# Side-chain swaps in a nanobody modelled against 50S ribosomal protein L22

The target is bacterial 50S ribosomal protein L22.

Target sequence: MKTKNFKFKNIKTTPDKLRLSVNLVRNKNLTNAYDILSLIKNHSSNLLSINLKASENSVKDWQVDNDNIFIQEIAVDEGLKMKRSLPRSRGRMAPFKRRMSRLTVKLATNKTGDK

Starting nanobody, numbered sequentially rather than by an antibody scheme: DVQLQESGGGSVQAGGSLTLSCTASGLIAKYYDMGWYRQAPGKERELIATITSDGITLYKDSVQGRFIITRDNTGDNTKSTVTLQMNRLKPEDTAVYYCNTYNTRTGATTWGQGTRVTVSS

Predicted starting complex, target first:
Amino acid sequence: MKTKNFKFKNIKTTPDKLRLSVNLVRNKNLTNAYDILSLIKNHSSNLLSINLKASENSVKDWQVDNDNIFIQEIAVDEGLKMKRSLPRSRGRMAPFKRRMSRLTVKLATNKTGDK
Amino acid sequence: DVQLQESGGGSVQAGGSLTLSCTASGLIAKYYDMGWYRQAPGKERELIATITSDGITLYKDSVQGRFIITRDNTGDNTKSTVTLQMNRLKPEDTAVYYCNTYNTRTGATTWGQGTRVTVSS
Repeated sequence: MKTKNFKFKNIKTTPDKLRLSVNLVRNKNLTNAYDILSLIKNHSSNLLSINLKASENSVKDWQVDNDNIFIQEIAVDEGLKMKRSLPRSRGRMAPFKRRMSRLTVKLATNKTGDK
Repeated sequence: DVQLQESGGGSVQAGGSLTLSCTASGLIAKYYDMGWYRQAPGKERELIATITSDGITLYKDSVQGRFIITRDNTGDNTKSTVTLQMNRLKPEDTAVYYCNTYNTRTGATTWGQGTRVTVSS
């Protein structure tokens, strides 16, 4: 069994929005995951698809069809939060909290290349 | 071993309705997502509707509001019938429609034989 871990930071969507898409593709093979995400027309599913494609490209040397590459682990965490400022500066200068996410992906296969 | 039986295809004029049916057997229904793909001539097969093992329905935008997927599990969860009600059909809906099951525990996929749907103007 081959596995590879990926971490993606600074994903520009909230963890709750990203988790909706993540929960639909957990334990799916890549082919099925892309098909499911194609039905979801939102920013979070598009970002997830991009990151899954990056993960797929990184395992192309496995020479294994996407039907046999599984999303064994996928999880969303909150991204880097803005530090609570100790300076008593203007709070209005930081009203725009960028909600970001971190994504962890583990791809796995039981197949070997060429067979 | 999962076995699929599809039915319900045919020809209809634009604006009409058809219902596709797919009965899966040889499974434990709660572990399977089920859905419908279609393939128009010269195009890739595309997922158009799915109902997950826990009952979530998803639709491609081009069919949202016109197609309704429902699922009924019988035989103490050893059979599952998925139905695609297709309303307000358009010529661009002409394709071969495939029922599909996906085992959420193993990743195993089973495909139906395909059912032709033809929508004339």

All structures and binding effects described here, however plausible, come from computation and not from measurement.

## The binder's loops around target K28

Round 1 makes two swaps in the binder, A29S in CDR1 and Y102Q in CDR3. A29 has no lasting contact with the target, whereas Y102 hydrogen-bonds to the backbone of target N27 and N29 and rests against K28 and N32. Predicted binding is essentially unchanged, and the starting design remains the running best. S29 stays clear of the target and Q102 keeps only the contact with K28. Binder L58 gains a contact with target I40, while binder Y37 stops packing against target D35. The contacts do not explain why the losses cost so little.

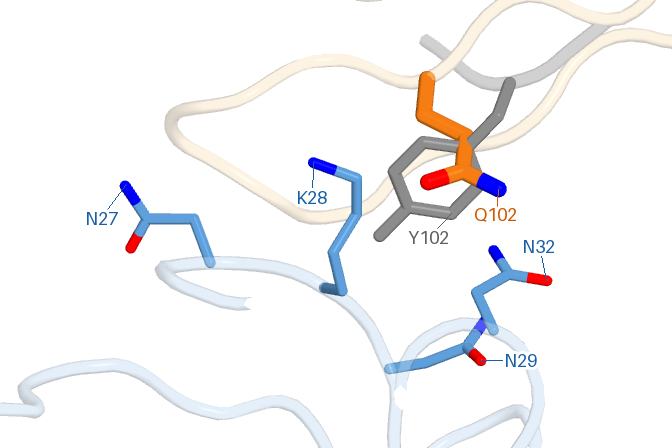
Y102Q beside target N27, K28, N29 and N32, with the old side chain in gray, the new one in orange and target residues in blue. Here and below, any dashes link polar atoms that lie close in one sampled model; the text counts only contacts that most of the models share.

Round 2 combines D33Y in CDR1 with Y59E in CDR2. D33 forms a salt bridge with target K28, and Y59 only grazes target L39. The pair is expected to reduce affinity greatly and is discarded. The binder can no longer be placed on the target with confidence, so its new contacts are unknown. Removing the lysine's charge partner is a plausible cause, but the new glutamate could also be responsible.

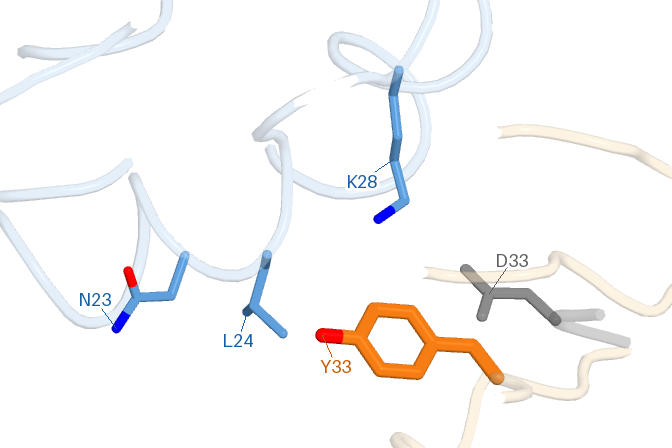
D33Y near target N23, L24 and K28.

## CDR3 along target N27, N32 and F70

Round 3 tests G107Y in CDR3, where the glycine makes only glancing contact with target N29 and F70. Predicted binding is improved, and this design becomes the running best. Y107 lies against target N27 and F70. Its ring probably covers surface, including the hydrophobic face of F70, that a residue without a side chain leaves exposed.

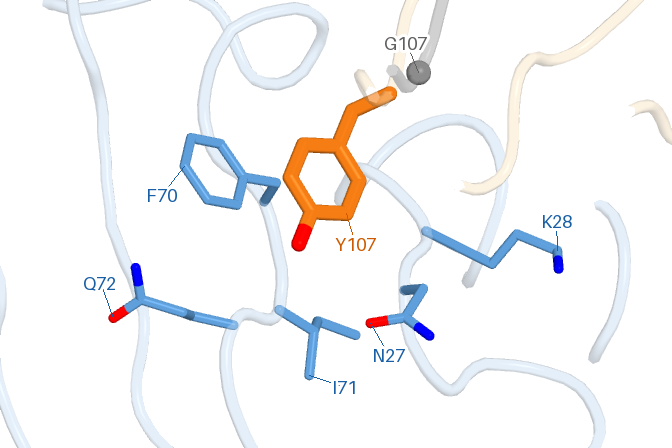
G107Y with target N27, K28, F70, I71 and Q72.

Round 4 changes the next two CDR3 residues with A108R and T109N. A108 makes no persistent target contact, and T109 just brushes target N29. The calculation strongly favors the pair, and both swaps are carried forward. N109 hydrogen-bonds to target N32, R108 has no regular partner in this model, and binder L58 now meets target I36. The pairing of two asparagine amides is a likely contributor, although the benefit cannot be assigned to either swap alone.

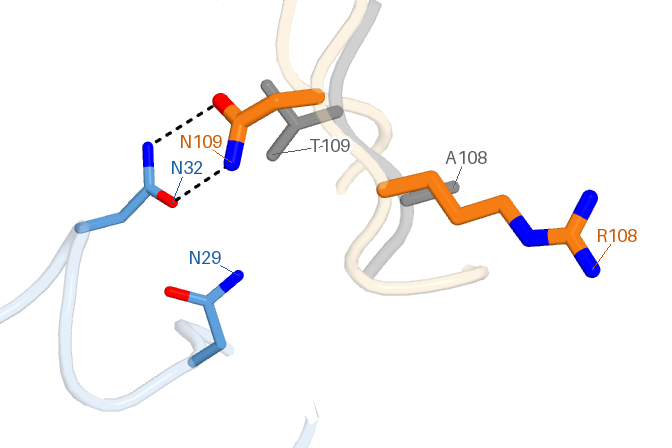
T109N and A108R near target N29 and N32.

Round 5 applies Y102Q alone to the running best. Here too the tyrosine bonds to the backbone of target N27 and N29 and packs against K28 and N32. The variant is inferior by the score and is not kept. Q102 retains the packing but neither hydrogen bond. The bond from the binder's Y107 backbone to target N29 also disappears, as does the contact of binder L58 with target I36. In this setting, glutamine seems unable to anchor the loop as tyrosine does.

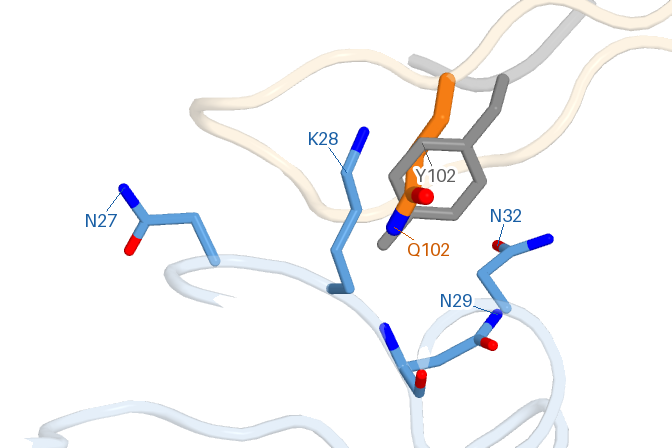
Y102Q with target N27, K28, N29 and N32.

Round 6 pairs Y107G with N109S. Y107 covers target N27 and F70 and bonds to N29 through its backbone, while N109 bonds to target N32. Predicted binding is sharply reduced, so the running best stands. G107 only skims target N29 and F70, S109 has no stable contact, and binder L58 leaves target I36. Both replacements are probably too small to reach the former partners, though their shares of the loss cannot be separated.

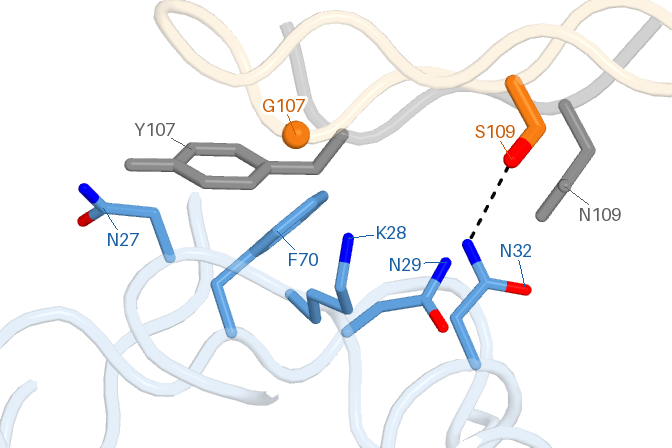
Y107G and N109S with target N27, K28, N29, N32 and F70.

## Binder position 102 and target residues 27 to 32

Round 7 introduces Y102E, placing an acid where the tyrosine lies on target K28 and N32 and bonds to the N27 and N29 backbone. The swap is strongly disfavored by the calculation and is dropped. Yet E102 looks well connected: it keeps the packing and the bond to the target N29 backbone, and adds a salt bridge with K28 and a hydrogen bond to N32. The bond to target N27 is lost, along with binder L58's contact with target I36. The contacts alone hardly explain so large a penalty. Partly burying a carboxylate may be costly, especially when binder D33 already pairs with the same lysine.

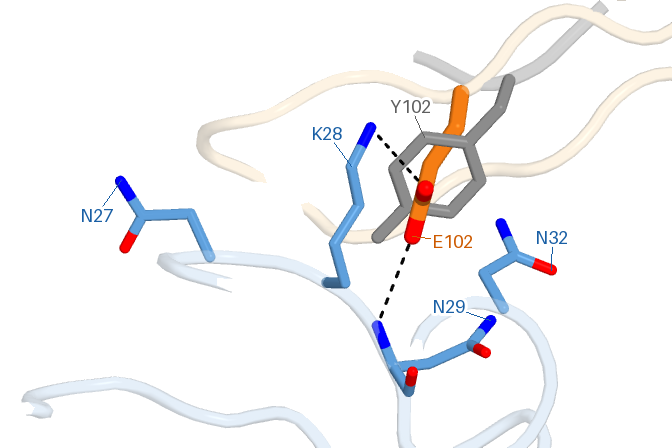
Y102E with target N27, K28, N29 and N32.

Round 8 tries the shorter acid, Y102D, in place of the same tyrosine and its contacts with target N27, K28, N29 and N32. This is expected to reduce affinity severely, and Y102 stays. D102 makes only a salt bridge with target K28, and binder L58 trades target I36 for I40. Together the two acids suggest that this site prefers a neutral hydrogen-bonding group to another negative charge.

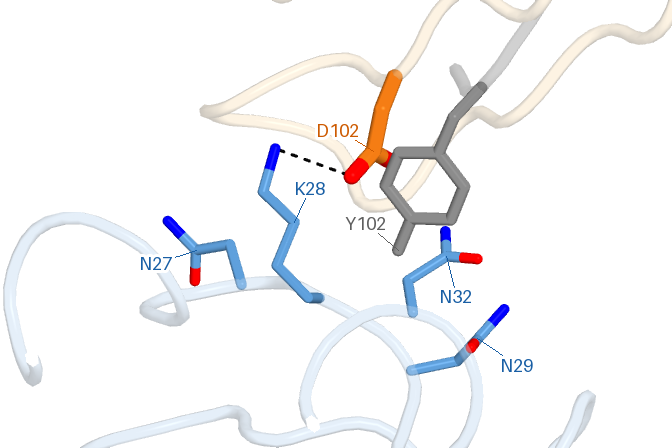
Y102D with target N27, K28, N29 and N32.

Round 9 couples N100Q with Y102Q in CDR3. N100 has no consistent target contact, and Y102 still spans target N27, K28, N29 and N32. The double variant is superior by the score and becomes the running best. Q100 only just reaches target N32. Q102, however, now bonds to the backbone of target N27 and N29, makes further hydrogen bonds to N29 and N32, and lies against K28. Binder L58 moves from target I36 to I40, and binder I56 loses contact with target L24. Because Y102Q alone was disfavored in round 5, the longer residue at 100 probably helps position the Q102 amide, which can both donate and accept hydrogen bonds.

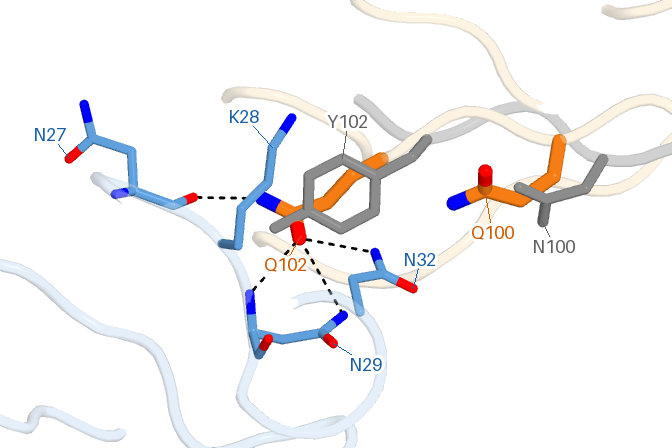
Y102Q and N100Q with target N27, K28, N29 and N32.

## CDR2 at target L39 and CDR3 toward target N68 and F70

Round 10 removes a hydroxyl with Y107F, at the residue that rests on target N27 and F70 and bonds to N29 through its backbone. Predicted binding is about the same, and the running best keeps its tyrosine. F107 reproduces all of these contacts, which implies that the ring matters and the hydroxyl adds little.

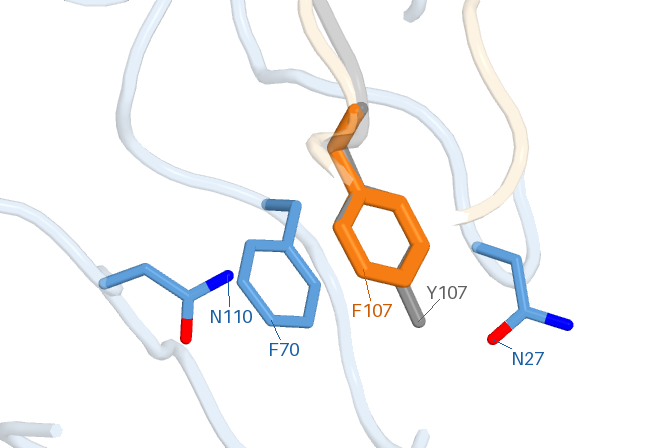
Y107F with target N27, F70 and N110.

Round 11 joins L58G in CDR2 to R108H in CDR3. L58 sits against target L39 and I40, and in the current running best R108 hydrogen-bonds to target N68. Predicted binding is much reduced, and neither swap is adopted. G58 scarcely reaches target L39, H108 finds no lasting partner, and binder Q102 loses its bond to target N32. New packing by binder D33 on target K28 and binder I56 on target L24 does not compensate. Lost hydrophobic cover and the lost reach of arginine may both contribute.

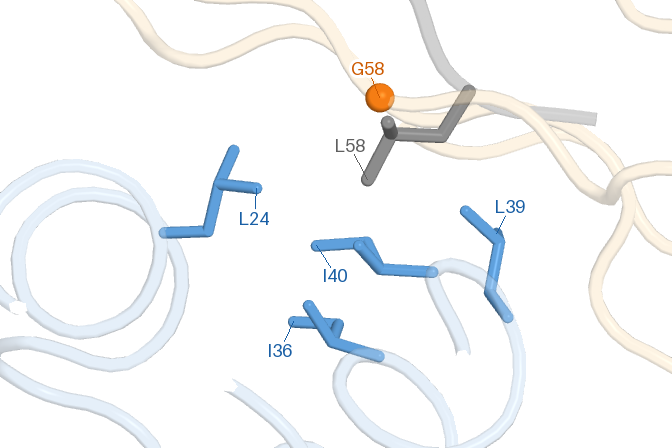
L58G with target L24, I36, L39 and I40.

Round 12 makes Y107S and R108L, replacing the ring against target N27 and F70 and the arginine bonded to target N68. The calculation disfavors the pair, which is set aside. S107 still touches target F70 but loses N27 and the backbone bond to N29, and L108 makes no sustained contact. Serine presumably covers too little surface, and a leucine side chain cannot hydrogen-bond.

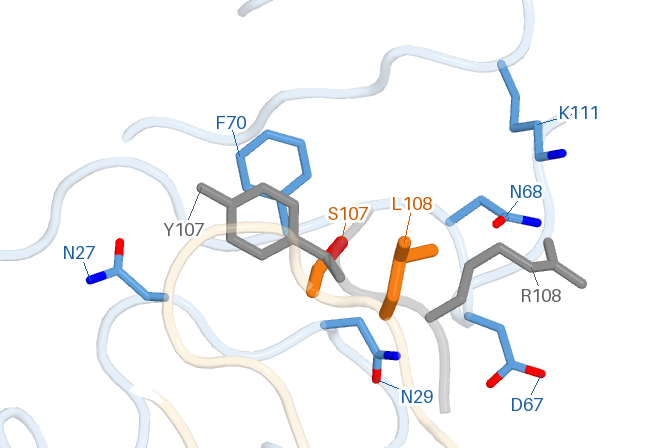
Y107S and R108L with target N27, N29, D67, N68, F70 and K111.

Round 13 tests L58H with N109R. L58 contacts target L39 and I40, and N109 bonds to target N32. These swaps are expected to reduce affinity and are not carried forward. Both new residues nevertheless touch more of the target: H58 meets L24, L39 and I40, while R109 lies against T31 and N32 and forms salt bridges with D35 and D67. Against this, position 109 loses its bond to target N32, and binder Q102 loses one to target N29. A polar imidazole may suit the aliphatic patch poorly, or the arginine may disturb the amide network.

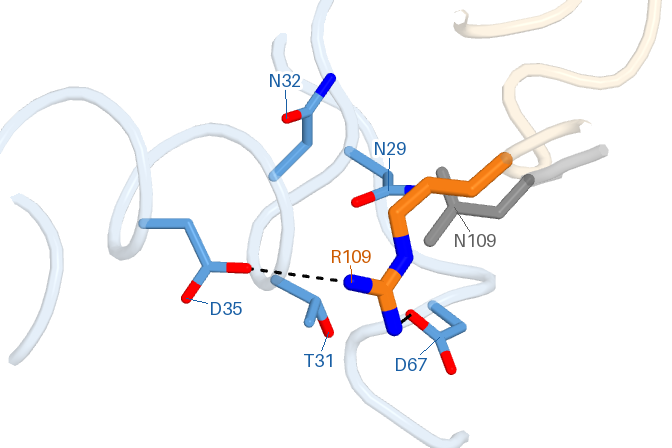
N109R with target N29, T31, N32, D35 and D67.

## The CDR3 hydrogen-bond network

Round 14 restores tyrosine with Q102Y while keeping Q100. Q102 bonds to the target N27 and N29 backbone, bonds additionally to N29 and N32, and touches K28. The revertant is inferior by the score, so glutamine remains. Y102 preserves the backbone bonds and packs against target K28 and N32 but lacks the additional hydrogen bonds, and binder L58 loses target I40. The better residue at 102 thus appears to depend on position 100.

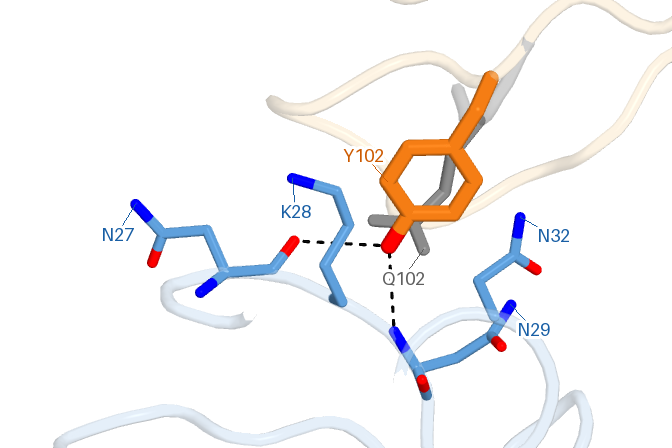
Q102Y with target N27, K28, N29 and N32.

Round 15 combines N103H and Y107G. N103 has no regular target contact, while Y107 engages target N27, N29 and F70. The pair is heavily disfavored by the calculation and is discarded. H103 remains uninvolved, and G107 merely grazes target N27 and F70. The backbone of binder T104 gains a bond to target N27, but binder Q102 loses its bonds to target N29 and N32, suggesting that the loop settles differently.

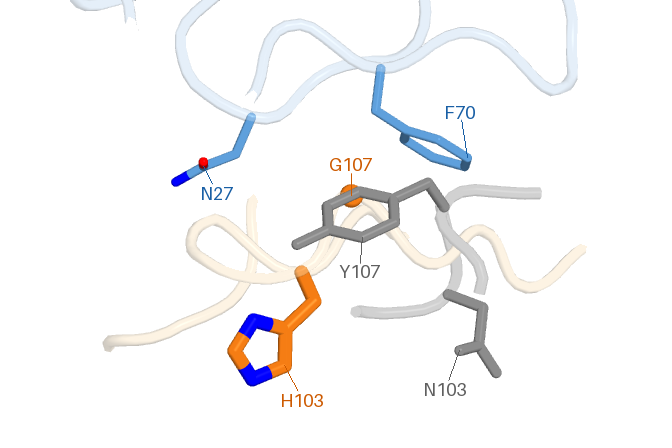
Y107G and N103H near target N27 and F70.

Round 16 returns two positions to their starting residues with Q100N and R108A. Q100 lightly touches target N32, and R108 bonds to target N68. Predicted binding is greatly reduced, and the running best is retained. N100 still brushes target N32, but A108 has no steady partner. Binder Q102 loses its additional bonds to target N29 and N32, and the binder's Y107 backbone releases target N29. This fits a supporting role for Q100, although the missing arginine could account for some or all of the penalty.

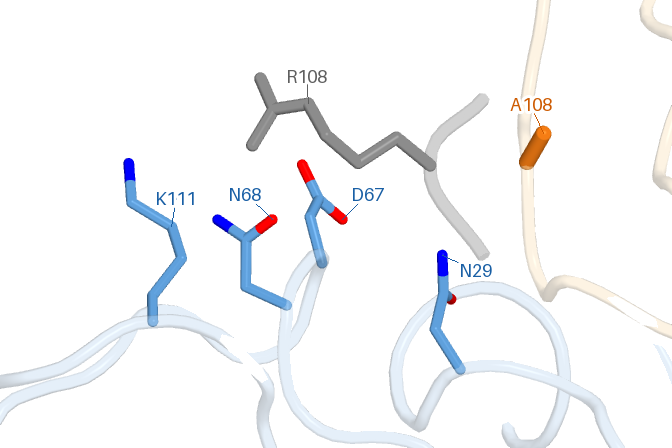
R108A with target N29, D67, N68 and K111.

## The hydrophobic contacts at target F70 and L39

Round 17 makes Y107G on its own, removing the ring from target N27 and F70 at the residue whose backbone bonds to N29. The swap is expected to reduce affinity substantially and is not kept. The backbones of binder G107 and T104 now bond to target N27. Binder Q102 gains packing against target N32 but loses its bonds to target N27 and N29. The ring therefore probably both covers F70 and holds CDR3 in the shape that Q102 needs.

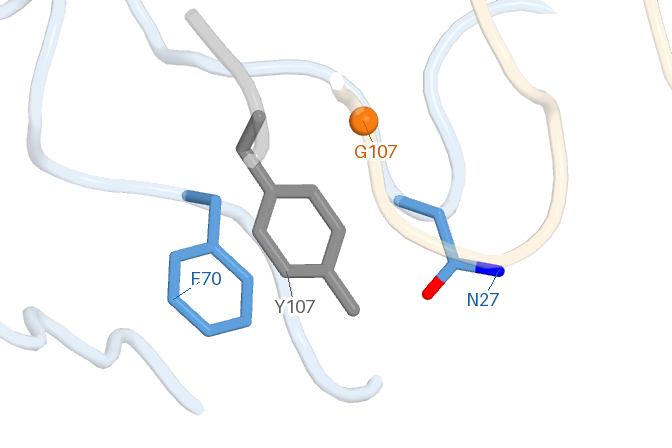
Y107G with target N27 and F70.

Round 18 pairs L58I with Y107D. L58 lies on target L39 and I40, and Y107 on target N27 and F70. The variant is far inferior by the score and is dropped. I58 keeps both contacts and adds target L24, whereas D107 makes no lasting contact. Binder Q102 loses its bonds to target N27 and N29, despite new packing by Q102 on target N32 and binder D33 on target K28. A small charged residue facing F70 is the likelier cause, though L58I is not tested alone.

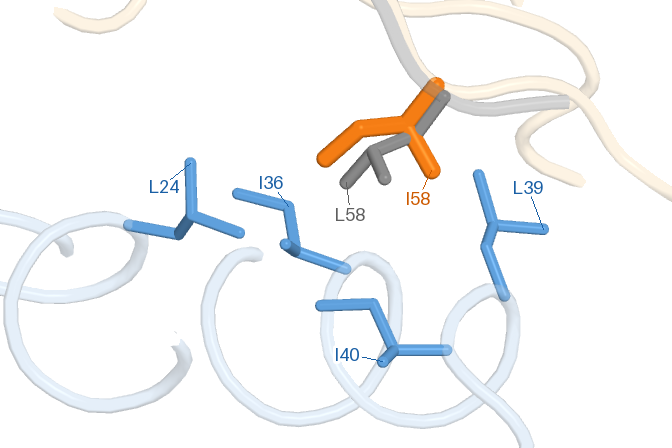
L58I with target L24, I36, L39 and I40.

## The resulting interface

The best design overall comes from round 9 and carries N100Q, Y102Q, G107Y, A108R and T109N, all in CDR3. It is far superior to the start by the score, and its interface is modelled with confidence.

Final nanobody: DVQLQESGGGSVQAGGSLTLSCTASGLIAKYYDMGWYRQAPGKERELIATITSDGITLYKDSVQGRFIITRDNTGDNTKSTVTLQMNRLKPEDTAVYYCQTQNTRTYRNTWGQGTRVTVSS

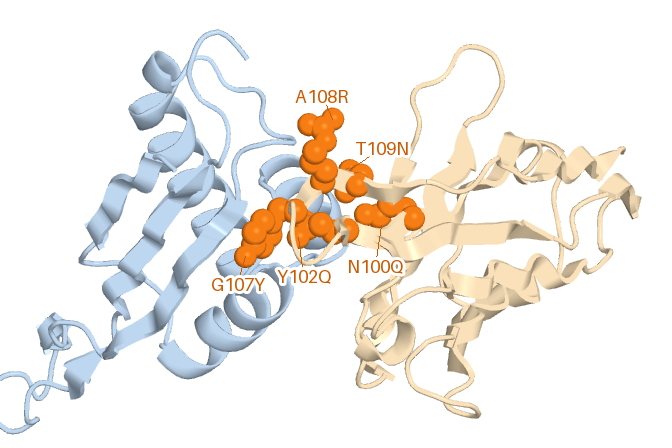
The whole final complex, with the target in pale blue, the binder in pale orange and the side chains that differ from the start as orange spheres.

The predictions favor an aromatic ring at binder position 107, either tyrosine or phenylalanine, against target N27 and F70. They also favor neutral amides facing the target's N27 to N32 stretch: Q102, provided Q100 accompanies it, and N109. R108 reaches target N68, but the evidence for it and for N109 comes only from paired swaps.

Elsewhere, the favored design keeps binder D33 paired with target K28 and the aliphatic L58 on target L39 and I40. The binder's framework contacts are never varied: Y37 bonds to target D35, L47 lies against target D35, I36 and L39, K60 meets target L39, and D61 forms a salt bridge with target K41.

The calculation disfavors acids at binder position 102 and glycine at 107. It also disfavors the tested pairs that put serine or aspartate at 107, glycine or histidine at 58, or tyrosine at 33. Extra salt bridges are no guarantee of better predicted binding on this surface, where the favored combination is hydrophobic cover around a well-positioned network of neutral hydrogen bonds.